Editing an antibody Fv against a BolA family protein

The binder covered a surface of a BolA family transcriptional regulator from Halomicrobium that ran from a largely acidic helix near the N terminus, across neighbouring strands, to a proline-containing stretch near the C terminus. The target sequence may represent a single domain. All structures and changes in binding described here came from computation, and none was checked by experiment.

Target: MDTDEIERLIEAGIDGADATVTISHGTAEDDHYAARVVAPAFEGESLVDRHQRVYDALDGHMTTDIHAIEIETYTPGEAD

Starting Fv: VH: EVQLVQSGAEVKKPGASVKVSCKASGYISPLDASHWVRQAPGQGLEWMGRINIFDGGTNYAQKFQGRVTMTRDTSISTAYMELSRLRSDDTAVYYCARSNGTYWGQGTLVTVSS VL: QSVLTQPPSVSEAPRQRVTISCSGSSSNGRFKNMHWYQQLPGKAPKLLIYYDNYRRAGVSDRFSGSKSGTSASLAISGLQSEDEADYYCAAKDFILQIRVFGGGTKLTVL

Predicted structure:
């Protein structure tokens, strides 16, 4: 799956999110990714809740187009 | 302390190519891109494109598609921007930027003149 | 093509407050977050405000950002002569995955 498309899915599913997605292991054929997601919407949310929002934004693609994705989430203040 | 150090100023003739380097020192997340932005004399900032540092994937502004090539060498923490078929209106200061514009290089003046 | 529109120049007296506006050409939410840069003559741009209203560490609290609908603003209070610079808004176009800068605003402190 194209990393730009994964970024768009995350950014569409989480208001104000800015996602940076890369192939994390091997080639794109391995479908292993890493994502760094910065969003004001994460303010006051636990890491578990933030990660669940990212997975929800990728719903319909997990296990079919994305076999593994490692997620880092930050508020803008945490990212500074 | 993060620093981005760019290669020195260049003078080129129309039709030539230029390759600008940007070396990072200090720690920056590998989930990052090197952006390239230029500024013609007396003009504003113009985004040219970016390269993903880890996987090398690129995205170029349509204006530069077909003339710009961005590469990186992770072993020396260096990103590159090459602009081909130069013309006089490519005279500008070229900047690299990392971490969504948190860190900027000092700029590289490229002068294209006959 | 995506466009961010800024006034070409603004001016205001020392110790006063000035606002610089930035508006997008698209109403479909393509520009979700606004970032602001200061560029002093001969220098690289410096990030002041990011994600609409977060101030980068080390930036004076005289600088603040806000966004309302499709328009964003940079405000500078207690104007000083060293604030004379060009100011750029910038955003990601989330459809095209590109970055867009406004045309820049020259601030003069009279």
């Amino acid at each position: 799956m194209d990393t730009d498309e994964i970024e768009r899915l995350i950014e569409a599913g989480i208001d104000g999110a800015d996602a940076t997605v890369t192939i994390s292991h091997g080639t794109a054929e391995d479908d292993h990714y890493a994502a760094r997601v910065v969003a004001p919407a994460f303010e006051g949310e636990s890491l578990v809740d933030r990660h669940q929002r990212v997975y929800d934004a990728l719903d319909g693609h997990m296990t079919t187009d994305i076999h593994a994705i490692e997620i880092e989430t930050y508020t803008p203040g945490e990212a500074d | 302390e993060v620093q981005l150090v760019q290669s020195g100023a260049e003078v080129k003739k129309p039709g030539a190519s230029v390759k600008v380097s940007c070396k990072a020192s200090g720690y920056i997340s590998p989930l990052d891109a090197s952006h390239w932005v230029r500024q013609a004399p007396g003009q504003g900032l113009e985004w040219m494109g970016r390269i993903n540092i880890f996987d090398g994937g690129t995205n170029y502004a349509q204006k530069f598609q077909g003339r710009v090539t961005m590469t990186r060498d992770t072993s020396i923490s260096t990103a590159y921007m090459e602009l081909s078929r130069l013309r006089s209106d490519d005279t500008a200061v070229y900047y690299c930027a990392r971490s969504n514009g948190t860190y900027w290089g000092q700029g590289t003046l490229v002068t294209v003149s006959s | 093509q995506s466009v961010l529109t800024q006034p070409p120049s603004v001016s205001e007296a020392p110790r006063q407050r000035v606002t610089i506006s930035c508006s997008g050409s698209s109403s479909n939410g393509r520009f979700k977050n606004m970032h602001w840069y200061q560029q002093l003559p001969g220098k690289a741009p410096k990030l002041l405000i990011y994600y609409d209203n977060y101030r980068r560490a080390g930036v004076s609290d005289r600088f603040s950002g806000s966004k309302s609908g499709t328009s964003a603003s940079l405000a500078i209070s207690g104007l000083q002569s060293e604030d004379e610079a060009d100011y750029y808004c910038a955003a990601k176009d989330f459809i095209l995955q590109i970055r867009v800068f406004g045309g820049g605003t020259k601030l003069t402190v009279l």

Residues are numbered sequentially along each chain, not by an antibody scheme. At the start, VH lay mainly against the strands around target T22. VL CDR-L1 and CDR-L3 faced the helix around target E11, while CDR-L2 covered target P40 and P76. Each variant was made from the running best and compared with it.

The first variant combined VH F54N with VL D52N and N53D. VH F54, in CDR-H2, had packed against target T22, I23 and S24, whereas the two CDR-L2 residues made no lasting contact. The combination was predicted to be deleterious. VH N54 touched and hydrogen-bonded to target T22 and bonded to the I23 backbone, and the edited VL residues still made no contact. The new bonds may not have repaid the loss of a broad aromatic surface, although the VL edits could also have contributed.

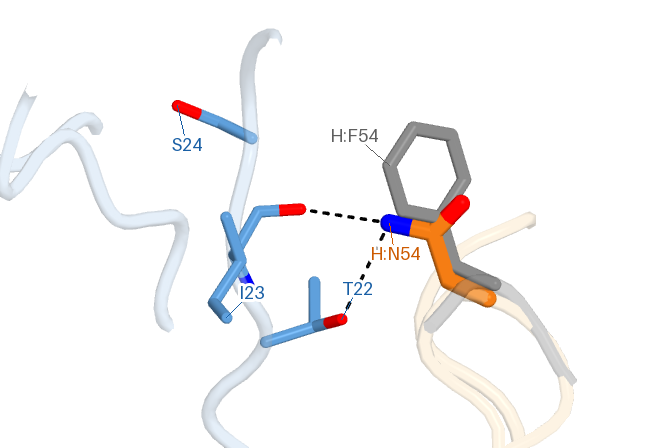
VH F54N beside target T22, I23 and S24, with the old side chain gray, the new one orange and the target's residues blue. These views use one predicted model apiece and draw its polar contacts as dashes; the text goes by what most predictions agree on, which may be fewer bonds.

VL Y50R replaced a framework tyrosine that packed on target P76 and D80 and hydrogen-bonded to the P76 backbone and to D80. This edit was predicted to be deleterious. The arginine kept the backbone bond and formed a salt bridge with target D80, but no longer packed on P76, and VL Y54 lost its bond to target E43. A flat ring against proline was probably worth more than an exposed charge pair.

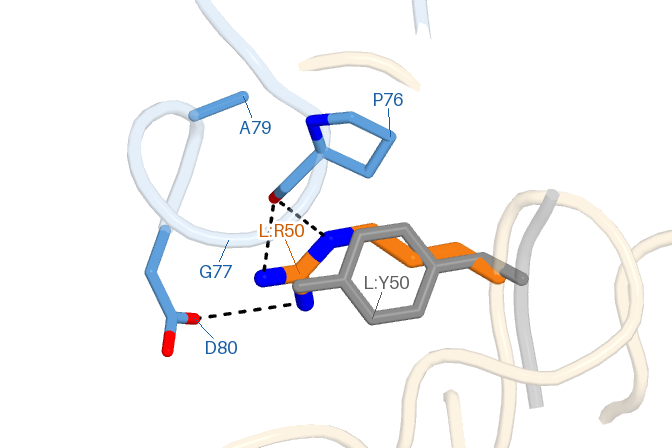
VL Y50R with target P76, G77, A79 and D80.

In CDR-L1, VL K32 hydrogen-bonded to the backbone of target E11 and rested on G16. Changing it, in K32P, was predicted to be neutral, and the running best was unchanged. Proline made no persistent contact, while elsewhere VL Y51 gained a hydrogen bond to target D18 and VL K92 a salt bridge to target E7. Either the lysine contributed little or these adjustments compensated for it.

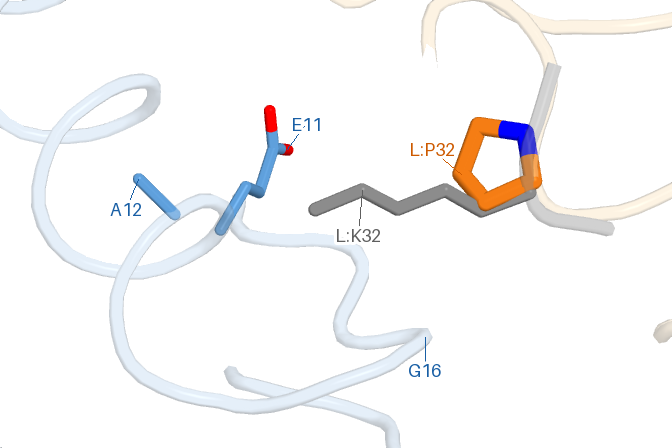
VL K32P with target E11, A12 and G16.

VH S29G removed a CDR-H1 side chain that only grazed target R36. The prediction was deleterious. Glycine had no stable contact, and VH F54 lost its packing on target I23. So faint an original contact hardly explains the result; glycine may have made the loop more flexible.

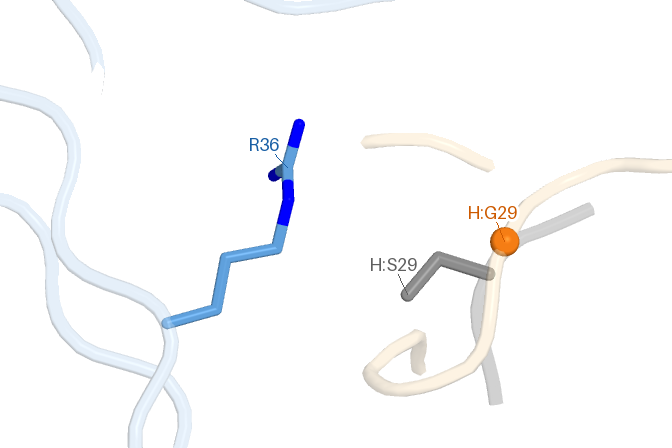
VH S29G near target R36.

Next came VH D55T in CDR-H2, where the aspartate packed on target T22 and hydrogen-bonded to both T22 and the I23 backbone. It was predicted to be deleterious. Threonine packed against target T3 and T22 but made neither bond. This strand edge seemed to favor a well-placed polar partner over simple packing.

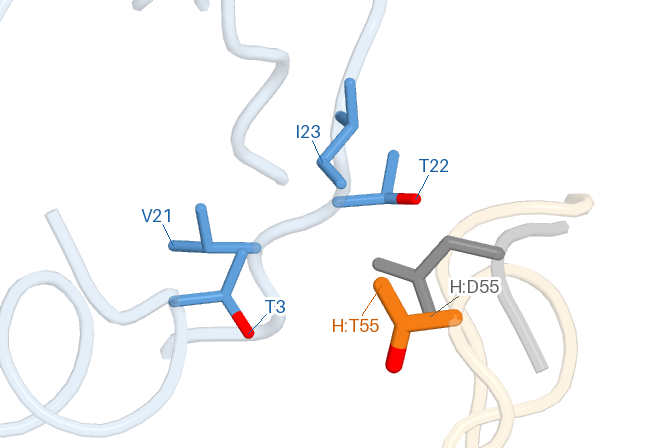
VH D55T with target T3, V21, T22 and I23.

Another variant joined VH N52M and D55M to VL Y51V. VH N52 had hydrogen-bonded to target T22 and the V21 backbone, alongside the bonds from VH D55, and VL Y51 had packed on target D18, V38, P40 and P76. Together they were predicted to be strongly deleterious. The complex could not be modelled reliably, so no new contacts could be read. Removing polar partners from the strand while shrinking an aromatic residue plausibly weakened both chains' hold.

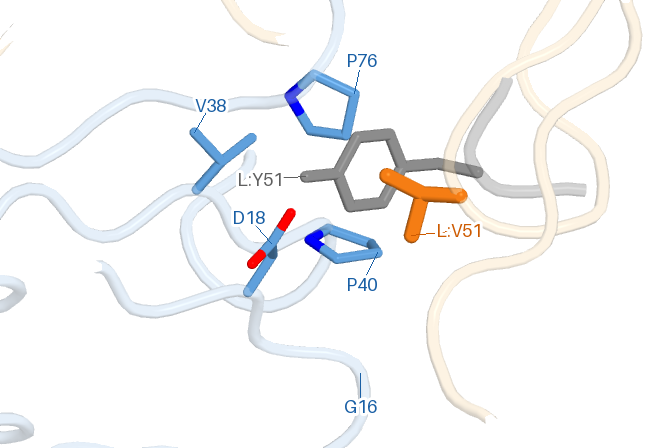
VL Y51V with target G16, D18, V38, P40 and P76.

VH N52Y was then combined with VL Y51L and Y54A. Besides the strand-binding asparagine and VL Y51, this altered VL Y54, which lay on target P40, P76 and G77 and hydrogen-bonded to E43. A strongly deleterious effect was predicted, and the binder's placement was uncertain. Leucine and alanine probably could not cover the prolines as the rings had, and tyrosine may have been too bulky at VH 52, but the effects could not be separated.

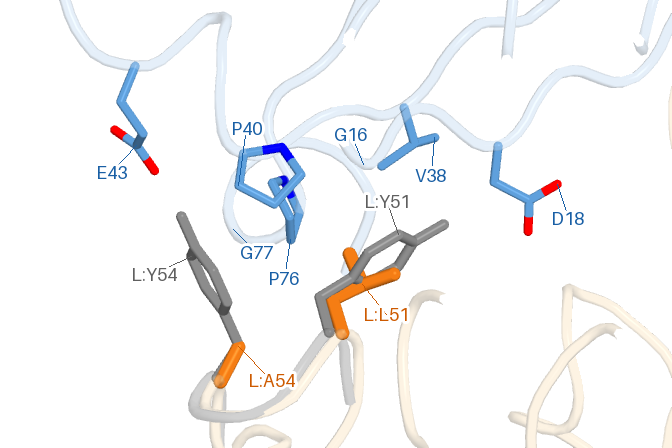
VL Y51L and Y54A, overlaid on the earlier design's pose, with target G16, D18, V38, P40, E43, P76 and G77.

VL Q97R changed a CDR-L3 glutamine that packed on target R8 and hydrogen-bonded to E11. It was predicted to be beneficial and was carried forward as the running best. Arginine still packed on target R8 and now formed salt bridges with E7 and E11. Those glutamates sit about a helical turn apart, within reach of one long, positive side chain, and their attraction apparently outweighed repulsion from nearby R8.

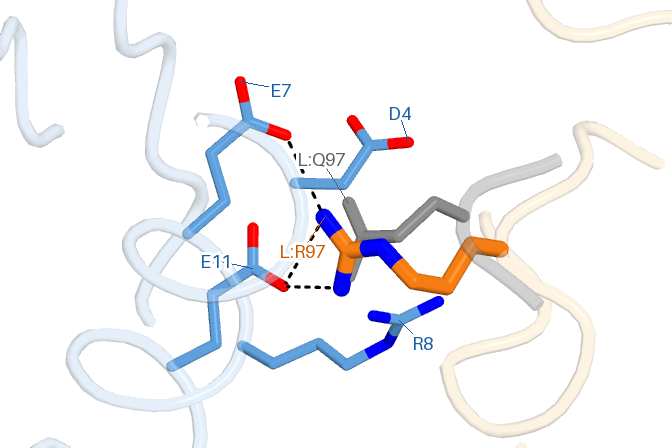
VL Q97R with target D4, E7, R8 and E11.

On this background, VH S29N was tried with VL Y51I and Y54F. The serine lightly touched target R36 and E72, while the tyrosines covered the patch around target P40 and P76, with VL Y54 also bonded to target E43. The set was predicted to be strongly deleterious. No dependable binding mode emerged. Phenylalanine keeps the ring but lacks the hydroxyl for that bond, and isoleucine offers no flat face, so either loss may have mattered, as may the VH edit.

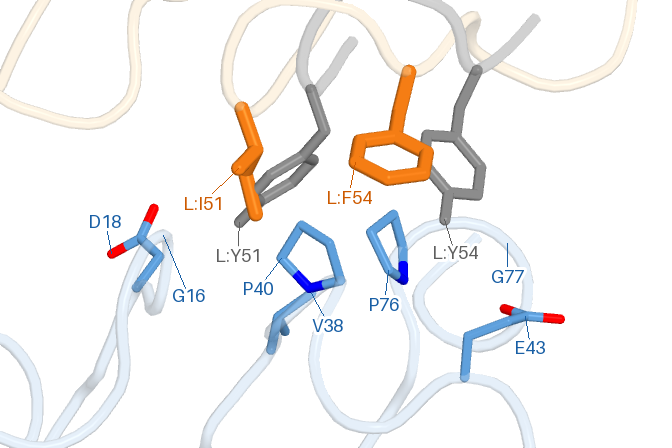
VL Y51I and Y54F with target G16, D18, V38, P40, E43, P76 and G77.

VH S29G returned alongside VH L31E and VL Y51N. VH S29 brushed target R36 and E72, VH L31 packed on target T22, A34 and R36, and VL Y51 lay across target D18, V38, P40 and P76. This variant was predicted to be strongly deleterious, and its position on the target was unresolved. Polar side chains probably suited the two packing sites poorly, even with target R36 near the glutamate, and S29G had already been unfavorable alone.

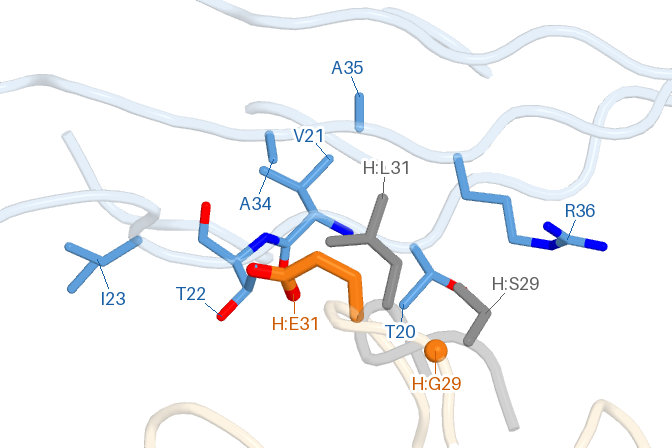
VH L31E and S29G, overlaid on the earlier design's pose, with target T20, V21, T22, I23, A34, A35 and R36.

In the running best, VL R99 of CDR-L3 formed a salt bridge with target D18. The edit R99N was predicted to be deleterious. Asparagine made no sustained contact, and gains elsewhere, including a hydrogen bond from VL Y51 to target D18, did not make up the difference. The side chain was likely too short to reach the aspartate.

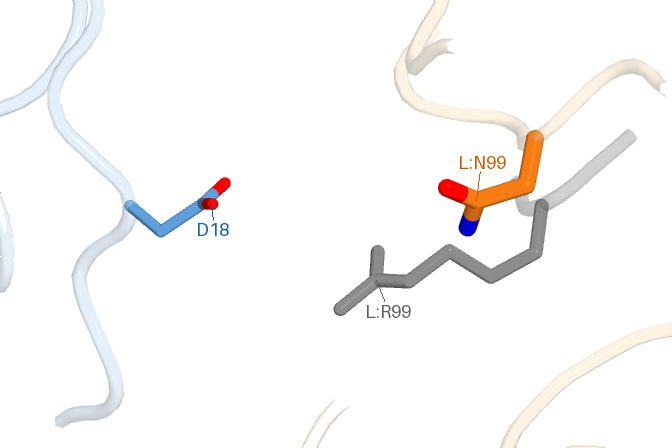
VL R99N near target D18.

A further variant carried VH F54N, VH N100H and VL K32G. In the running best, VH F54 packed on target T22, VH N100 only skimmed target D18, and VL K32 rested on target G16. The computed effect was strongly deleterious, with no trustworthy arrangement of the complex. These modest contacts do not readily explain so large a drop. F54N had appeared in an unfavorable variant before, but histidine's bulk or glycine's flexibility could also have been responsible.

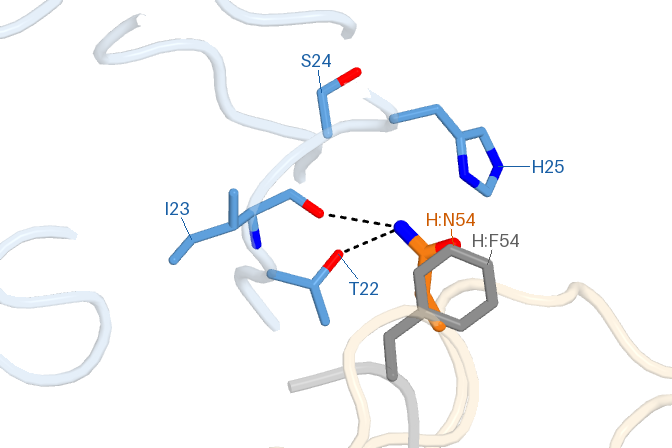
VH F54N with target T22, I23, S24 and H25.

VH L31N and D55E were combined with VL Y54F. The leucine packed on target T22, A34 and R36, the aspartate touched and bonded to target T22, and the tyrosine packed on target P40, P76 and G77 while bonding to E43. These edits were predicted to be strongly deleterious. The modelled interface was too uncertain to interpret. Two of the edits look conservative, yet a longer acid can misplace a hydrogen bond and a missing hydroxyl removes one, here on top of losing a nonpolar side chain.

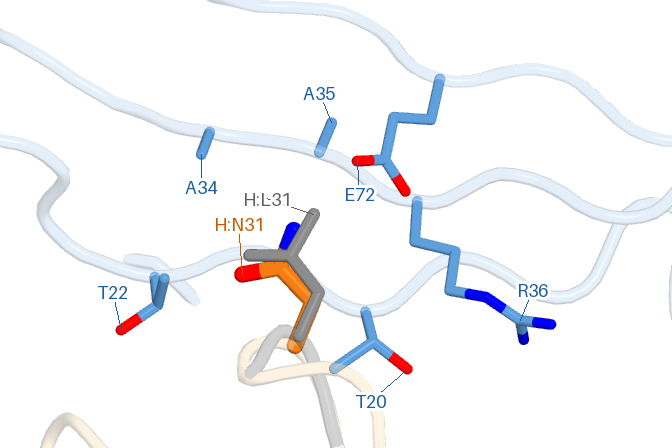
VH L31N with target T20, T22, A34, A35, R36 and E72.

VH I28L altered a CDR-H1 residue that had no regular contact with the target. It was predicted to be neutral and was not kept. Leucine made no contact either, as might be expected when similar side chains are exchanged away from the interface.

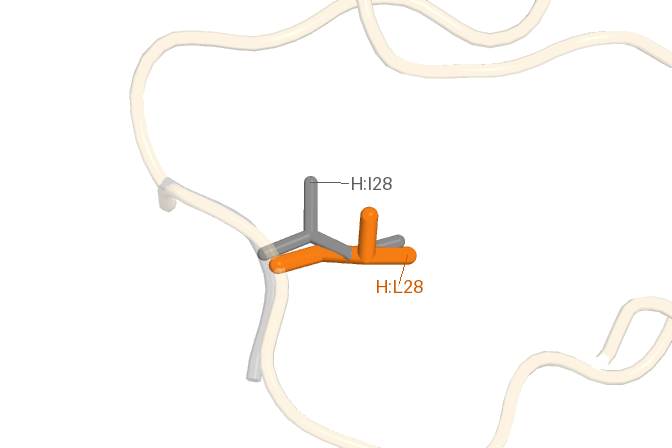
VH I28L, with no target residue close enough to be drawn.

VH G101L and T102I, in CDR-H3, were tried with VL R99Y. Neither VH residue had held a contact with the target, while VL R99 paired with target D18. The combination was predicted to be beneficial and became the running best. VH L101 still made no contact, VH I102 packed on target D80, and VL Y99 hydrogen-bonded to target D18. Elsewhere, VH Y103 gained a bond to target D80 and VH S29 one to target E72. Tyrosine apparently reached the aspartate where asparagine had not, and the larger VH residues may have repositioned CDR-H3, but no single edit can take the credit.

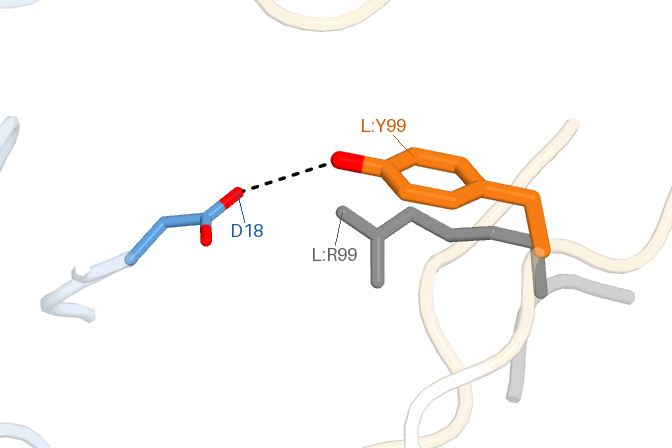
VL R99Y with target D18.

This was the best design overall. It carried VH G101L and T102I with VL Q97R and R99Y, had a confidently modelled interface, and was predicted to bind much better than the starting Fv.

Final Fv: VH: EVQLVQSGAEVKKPGASVKVSCKASGYISPLDASHWVRQAPGQGLEWMGRINIFDGGTNYAQKFQGRVTMTRDTSISTAYMELSRLRSDDTAVYYCARSNLIYWGQGTLVTVSS VL: QSVLTQPPSVSEAPRQRVTISCSGSSSNGRFKNMHWYQQLPGKAPKLLIYYDNYRRAGVSDRFSGSKSGTSASLAISGLQSEDEADYYCAAKDFILRIYVFGGGTKLTVL

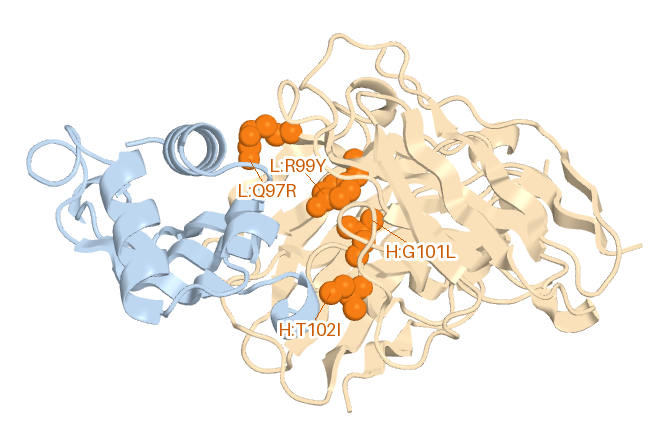
The whole final complex, with the target pale blue, the binder pale orange and the side chains that differ from the start shown as orange spheres.

For this target, the predictions favored positive charge facing the acidic helix, with arginine at VL 97 spanning target E7 and E11, supported by VL K92 at target E11 and D18 and VH R50 at target D4. They favored a side chain at VL 99 long enough to bond to target D18, whether charged or not. Along the strands, they favored keeping the short polar VH N52 and D55 at target T22 and I23, flanked by nonpolar VH F54 and L31. Over target P40 and P76, they favored the tyrosines at VL 50, 51 and 54, and near target D80, the larger nonpolar CDR-H3 residues as part of a combined change. Evidence for VH 31, 52, 54, 101 and 102 and for VL 51 and 54 came only from variants with several edits. The predictions argued against trading aromatic packing for a charge pair, giving up the hydrogen bonds at the strand edge, placing glycine at VH 29, or shortening VL 99 until it no longer reached the target.